The target was a response regulator from Cytophagales, possibly a single domain of it.

Target sequence: MNEKINKLECVLLIDDDEATNFYHKIILKEECTQVHVQAVSSAKEGLDFLLGRETFADSPKPGIIFLDINMPGMNGWDFLAKYNELSSDIHERSVIAMLTTSINPDDRERATAIPVVKEFVHKPLTPEVFKKIVQKNFAD

Starting binder sequence: MSEREKQLLKVFKVLKEDYPNVSEEKIYEIVMKAARKLKDFDKASDEEFVRMINEVLKEVEKLQ

All structures and binding changes described here were predicted by computation, and none was measured.

## Round 1

The starting binder received Leu15Val, Asp46Trp and Leu57Val, and predicted affinity fell sharply. Both leucines had rested against target Phe22, while Asp46 had hydrogen-bonded to target Tyr23. Valine has a shorter reach than leucine, and tryptophan replaces a small carboxylate with a bulky ring, so any of the three could have hurt. The variant could not be placed reliably on the target, and the starting binder remained the working design.

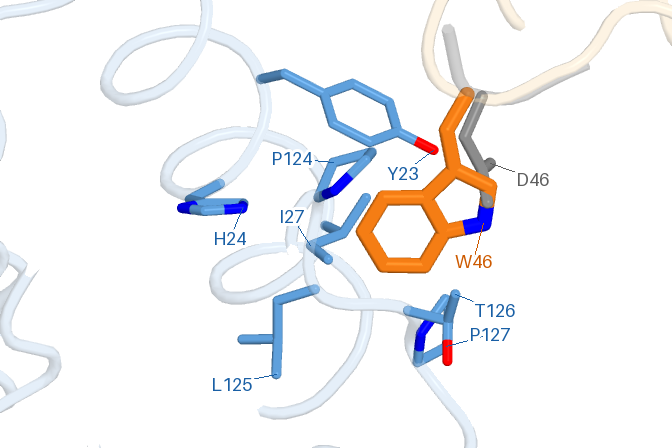
Asp46Trp laid onto the earlier pose near target Tyr23, Ile27 and Pro124, with the old side chain gray, the new one orange and target residues blue. Here and below, any dashes link polar atoms that lie close in one sampled model; a bond that most other predictions lack is treated as absent in the text.

## Round 2

With Glu3Lys and Lys10Phe, both in the binder's first helix, the modelled interaction got much stronger. Glu3 had sat close to the likewise negative target Glu30, whereas Lys3 made no lasting contact, so a repulsion may have been relieved. Phe10 lay against target Ile26 and Glu30, as the lysine had, and also reached Lys29. This round could not separate the two effects, and both substitutions entered the working design.

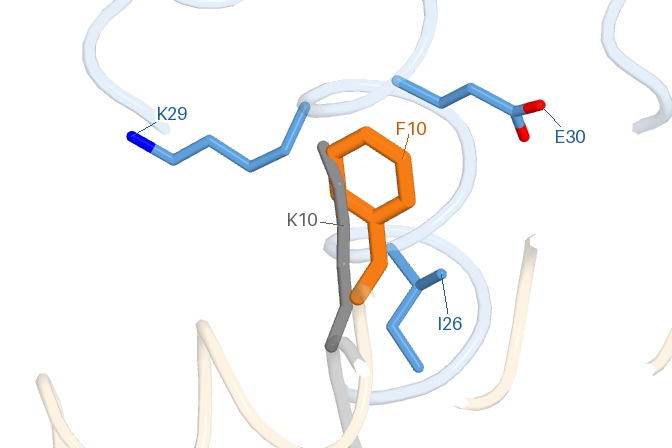
Lys10Phe beside target Ile26, Lys29 and Glu30.

## Round 3

Val50Ile and Leu57Asn, in the binder's third helix, together scored far below the working design and were dropped. Val50 had touched target Ala19 and Tyr23, and Leu57 had covered target Glu18, Ala19 and Phe22. No dependable pose emerged for the variant. A small polar asparagine plausibly suits the alanine and aromatic ring less well than leucine, though it was not tested alone.

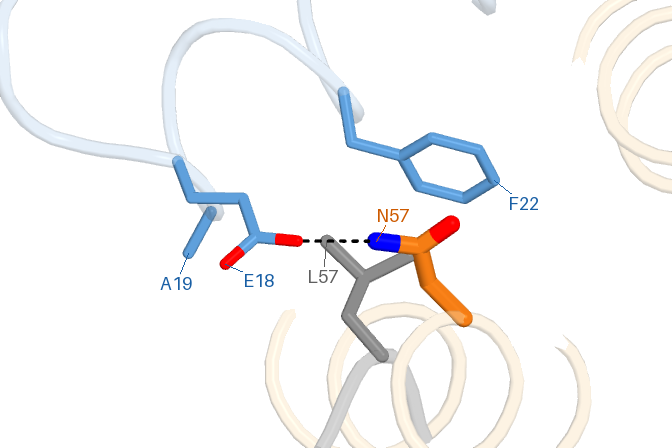
Leu57Asn with target Glu18, Ala19 and Phe22.

## Round 4

Pairing Phe10Ile with Leu57Arg lowered predicted affinity greatly. Ile10 kept the same target neighbours as phenylalanine. Arg57 formed a salt bridge with target Glu18 but let go of Ala19. Although binder Gln7 gained a hydrogen bond to target Glu30, binder Arg4 and Asp46 lost theirs to target Tyr23, and Asp46 also left target Pro124. The new polar contacts apparently did not repay these losses, and neither substitution was kept.

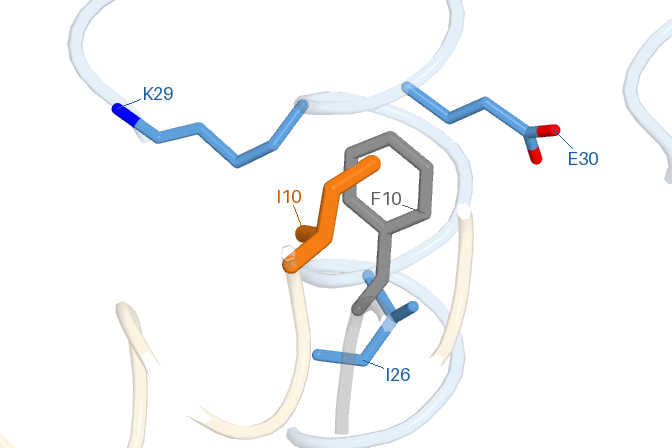
Phe10Ile next to target Ile26, Lys29 and Glu30.

## Round 5

Gln7Ile, Phe10Tyr and Val50Met came as a set, which was expected to hurt binding badly. In the working design, Gln7 only grazed target Tyr23, Ile26, Ile27 and Glu30. The substitutions removed its polar amide, added a hydroxyl to the ring at position 10 and lengthened the side chain facing target Ala19 and Tyr23. With no trustworthy pose, the contacts could not show which mattered. All were discarded.

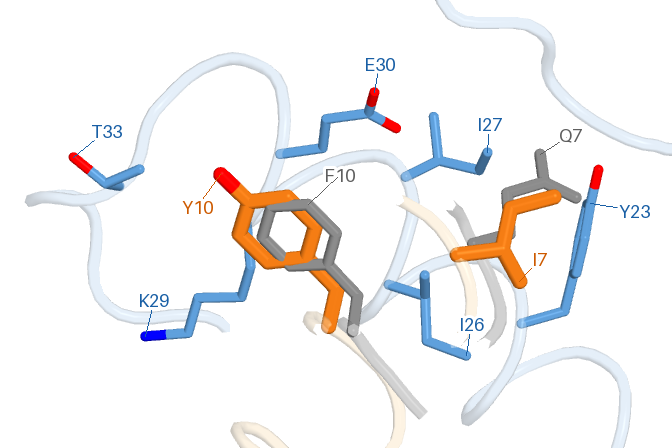
Phe10Tyr and Gln7Ile near target Tyr23, Ile26, Ile27, Lys29 and Glu30.

## Round 6

Gln7Val combined with Phe10Tyr made the modelled interaction much weaker. Again the binder's placement was uncertain. Because Val50 was untouched, changes at positions 7 and 10, facing the target helix around Ile26 and Glu30, were enough for a large loss. The working design kept Gln7 and Phe10.

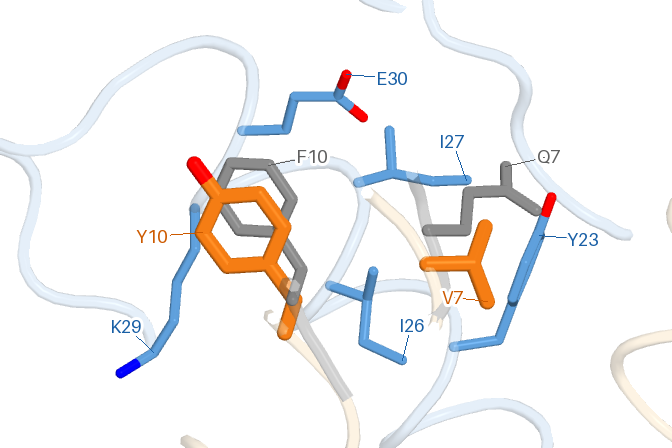
Phe10Tyr and Gln7Val near target Tyr23, Ile26, Ile27, Lys29 and Glu30.

## Round 7

Val50Ile was tried alone, and predicted affinity rose. Isoleucine preserved valine's contacts with target Ala19 and Tyr23 and extended to Pro124, in a target loop. Its extra carbon probably filled space between helix and loop while retaining a branched, nonpolar shape. Ile50 joined the working design, and the result pointed to Leu57Asn as the likely problem in round 3.

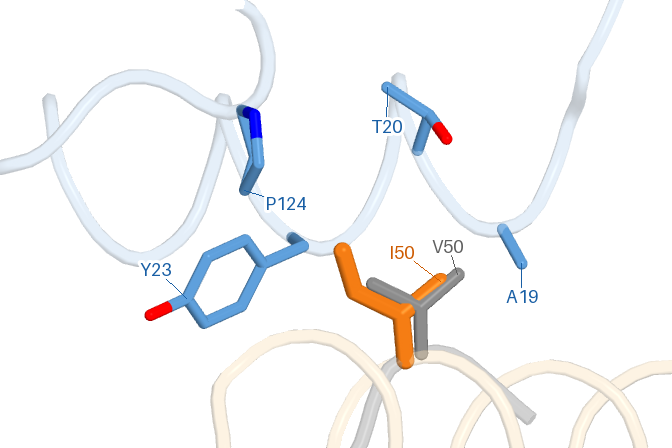
Val50Ile among target Ala19, Thr20, Tyr23 and Pro124.

## Round 8

Phe10Lys restored the starting residue and scored about level with the working design. Lysine lay along target Ile26, Lys29 and Glu30 just as the ring had, presumably using its long hydrocarbon stem, and binder Tyr19 gained a hydrogen bond to target Glu18. A ring thus seemed unnecessary here, suggesting that round 2 owed more to replacing Glu3. Phe10 stayed.

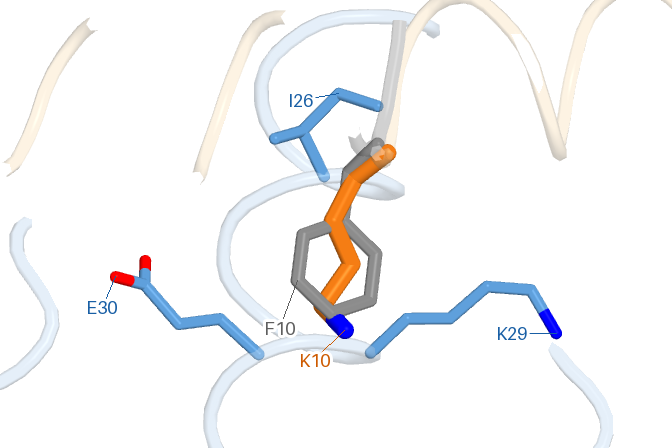
Phe10Lys alongside target Ile26, Lys29 and Glu30.

## Round 9

After the single substitution Asn54Ile, predicted affinity fell steeply. Either side chain touched target Ala19, but binder Ile50, a helical turn away, now lost its own contact with that alanine. New contacts elsewhere, with target Glu18, Glu30 and Thr33, did not compensate. A larger nonpolar residue may have disturbed the local fit, although the contacts hardly explain so large a loss. Asn54 was retained.

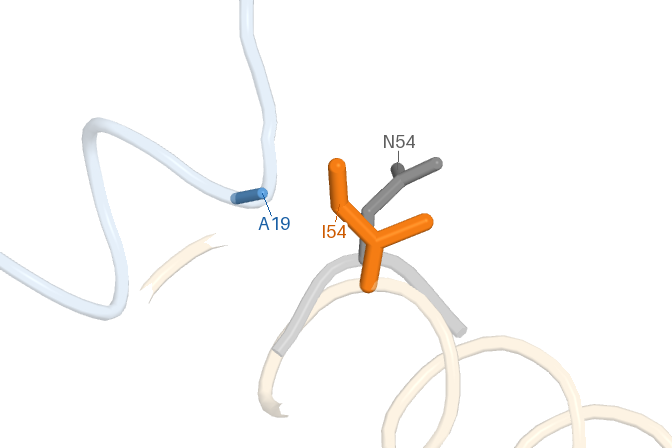
Asn54Ile facing target Ala19.

## Round 10

A variant carrying Arg4Met, Gln7Asp and Glu61Lys scored far below the working design. Met4 could not maintain arginine's hydrogen bond to target Tyr23. Gln7 had been leaning on target Ile26, whereas Asp7 brought a negative charge near target Glu30. Lys61 turned a like-charge pairing with target Glu18 into a salt bridge, but any benefit was apparently outweighed. None was carried forward.

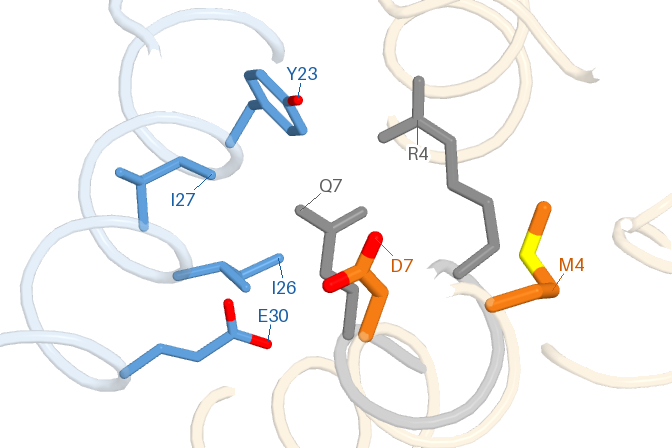
Gln7Asp and Arg4Met with target Tyr23, Ile26, Ile27 and Glu30.

## Round 11

On its own, Gln7Val weakened the modelled interaction greatly. Valine lost glutamine's contact with target Ile26 and found no stable replacement, the binder shifted, and its Arg4 no longer hydrogen-bonded to target Tyr23. Position 7 seemed to need a long, neutral, polar side chain, consistent with rounds 5, 6 and 10. Those results therefore left the effect of Phe10Tyr unresolved. Gln7 remained.

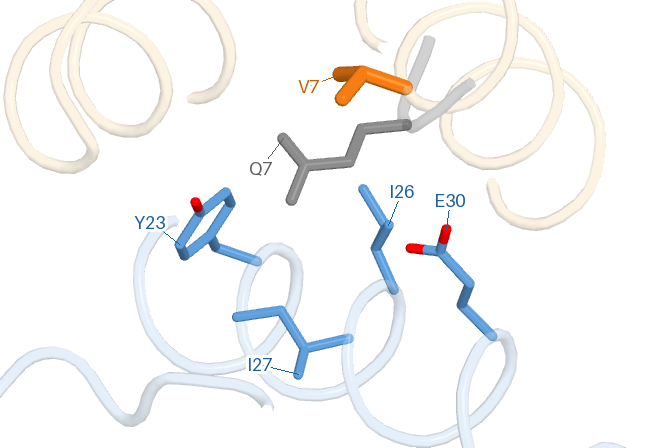
Gln7Val opposite target Tyr23, Ile26, Ile27 and Glu30.

## Round 12

Leu9Lys left predicted affinity essentially unchanged. Neither residue at this first-helix position engaged the target consistently, which probably explains why a charge could replace a nonpolar group. A hydrogen bond from binder Tyr19 to target Glu18 appeared again without evident benefit. The working design kept Leu9.

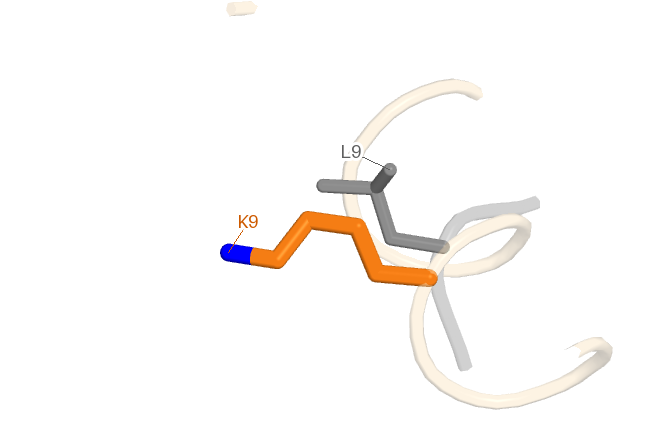
Leu9Lys, with no target residue close enough to be drawn.

## Round 13

Arg4Lys and Val11Leu were jointly expected to hurt binding. Lysine kept the positive charge but lost the hydrogen bond to target Tyr23, suggesting that arginine's reach and guanidinium group mattered. Leu11 touched target Phe22 and Ile26 as valine had, yet binder Gln7 and Phe10 both came away from Ile26. Gln7 now bonded to target Tyr23 and binder Asp18 met target Phe22, apparently too little to compensate. The pair was set aside.

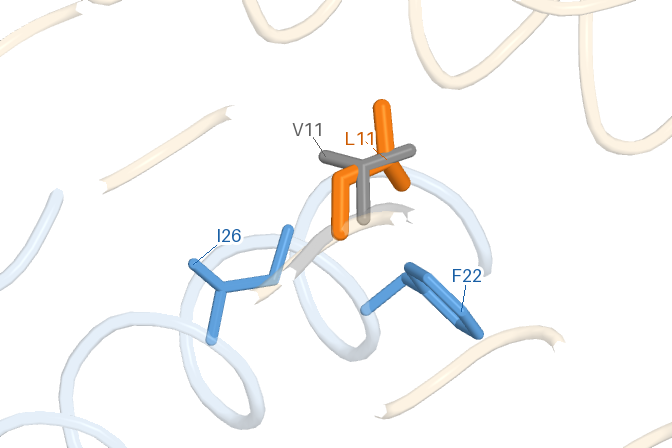
Val11Leu against target Phe22 and Ile26.

## Round 14

Leu57Arg, this time alone, scored far below the working design. The binder changed pose, and Arg57 paired with target Glu30, away from the Glu18, Ala19 and Phe22 patch that leucine had covered. Binder Arg4 lost its bond to target Tyr23, while Gln7 and Phe10 lost target Ile26. As in round 4, a salt bridge seemed a poor trade for a close nonpolar fit, so Leu57 stayed.

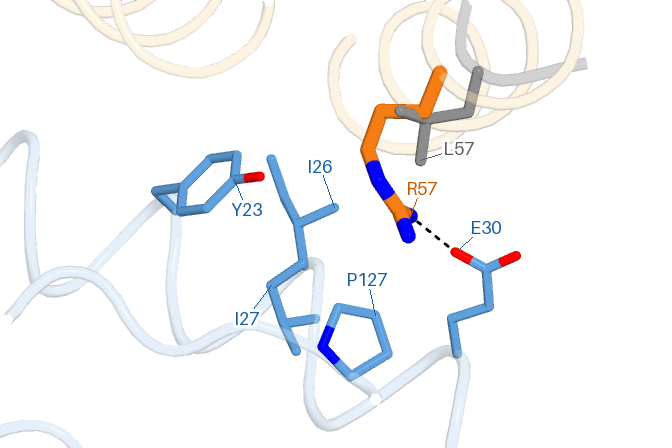
Leu57Arg, with the old binder laid onto the new pose, near target Tyr23, Ile26, Ile27, Glu30 and Pro127.

## Round 15

When Asn54Phe was combined with Glu61Leu, the modelled interaction got far weaker. Phe54 still met target Ala19, and Leu61 removed the like charge near target Glu18 while only brushing that residue. Binder Phe10 gained target Thr33, but it and Gln7 left target Ile26, and Arg4 lost its bond to target Tyr23. Bulk at position 54 was a plausible cause given round 9, though Leu61 may have contributed. Neither was adopted.

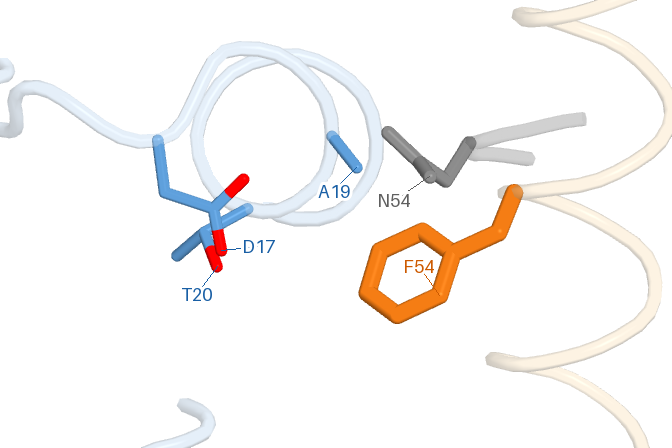
Asn54Phe beside target Asp17, Ala19 and Thr20.

## Round 16

Lys3Val, Val14Phe and Glu61Gln were introduced together, and predicted affinity rose. Position 3 still had no regular target partner. Val14 had touched target Phe22 and Lys25, and the larger Phe14 spread onward to Ile26 and Lys29, although binder Val11 lost Ile26. Gln61 replaced the like-charge pairing with target Glu18 by a hydrogen bond. Broader packing, relieved repulsion or both may have helped, and all three substitutions entered the working design.

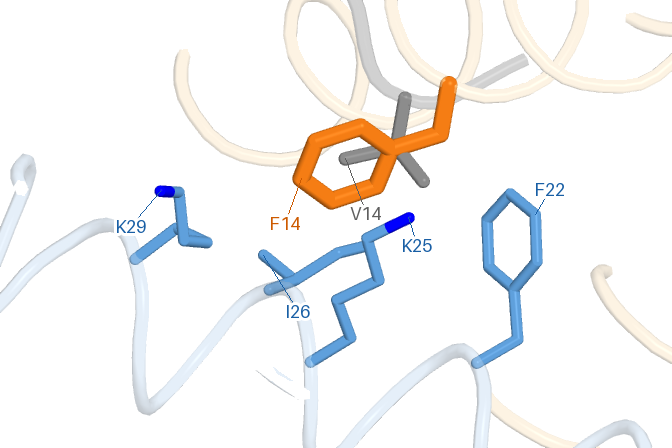
Val14Phe with target Phe22, Lys25, Ile26 and Lys29.

## Round 17

Ile53Val scored below the working design. Isoleucine had spanned target Ala19, Phe22 and Tyr23, whereas valine, one carbon smaller, no longer reached the tyrosine. The substitution probably left a gap in the middle of the interface, and Ile53 was kept.

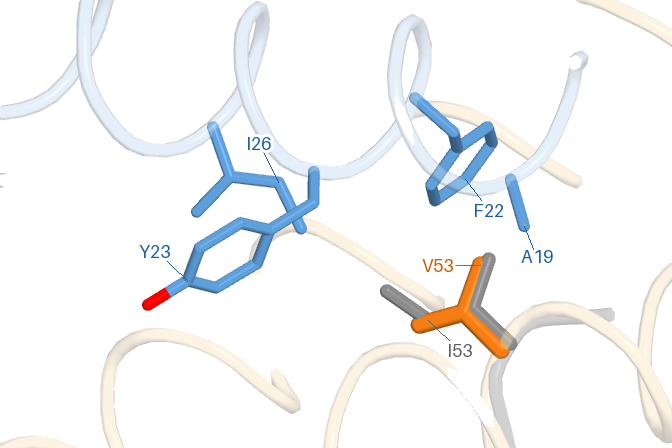
Ile53Val amid target Ala19, Phe22, Tyr23 and Ile26.

## Round 18

With Leu15Val and Ile50Val, the modelled interaction became weaker. Val15 still touched target Phe22, while Val50 held target Ala19 and Tyr23 but gave up Pro124. This reversed the substitution of round 7 and likely accounted for at least part of the decline, leaving the cost of Val15 unknown. Both were rejected.

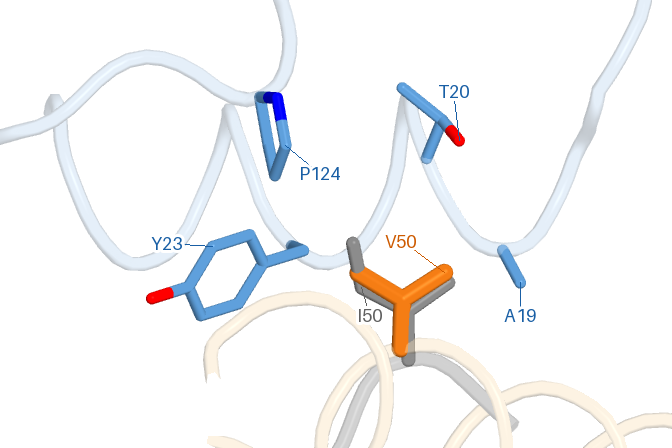
Ile50Val among target Ala19, Thr20, Tyr23 and Pro124.

## Round 19

Leu57Trp brought a large fall in predicted affinity. Tryptophan contacted target Glu18 and Phe22 but not Ala19, and binder Gln61 lost its hydrogen bond to Glu18. Hydrophobic character alone was apparently insufficient, with the broad, rigid ring fitting less well than leucine. The working design was left as it was.

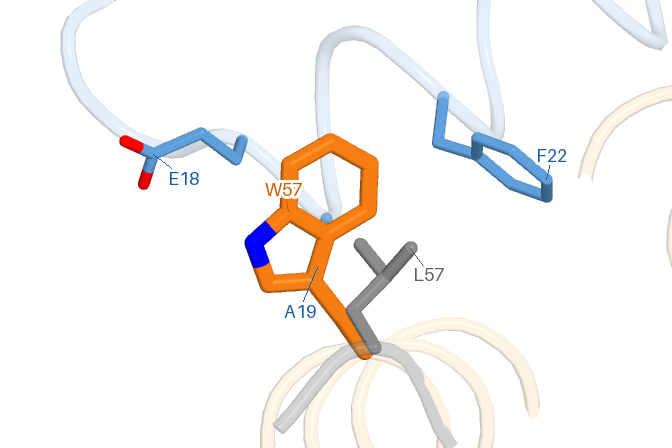
Leu57Trp next to target Glu18, Ala19 and Phe22.

## The resulting design

The best design overall came from round 16 and scored far above the start. It differed from the starting binder by Glu3Val, Lys10Phe, Val14Phe, Val50Ile and Glu61Gln, and its interface was predicted with confidence.

Final binder sequence: MSVREKQLLFVFKFLKEDYPNVSEEKIYEIVMKAARKLKDFDKASDEEFIRMINEVLKEVQKLQ

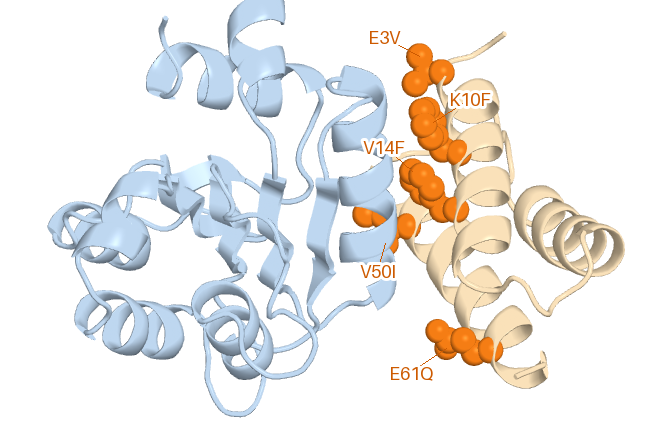
The whole final complex, with the target pale blue, the binder pale orange and side chains that differ from the start as orange spheres.

## What the target wants

The predictions favor closely fitted nonpolar side chains over target Ala19, Phe22, Tyr23 and Ile26. On the binder's third helix, that means isoleucine rather than valine at 50 and 53, and leucine at 57, with Phe49 also against target Tyr23. On the first helix, Val11, Phe14 and Leu15 gather around target Phe22, although Phe14 was only tested alongside other substitutions. Position 10 accepts phenylalanine or lysine.

Around this core, the favored designs keep hydrogen bonds from binder Arg4 and Asp46 to target Tyr23, along with glutamine at 7 and asparagine at 54. They also appear to prefer non-acidic residues at 3 and 61, near target Glu30 and Glu18. The predictions argue against shrinking the core isoleucines, shortening Gln7, placing a large nonpolar residue at 54, or replacing Leu57, even to gain a salt bridge.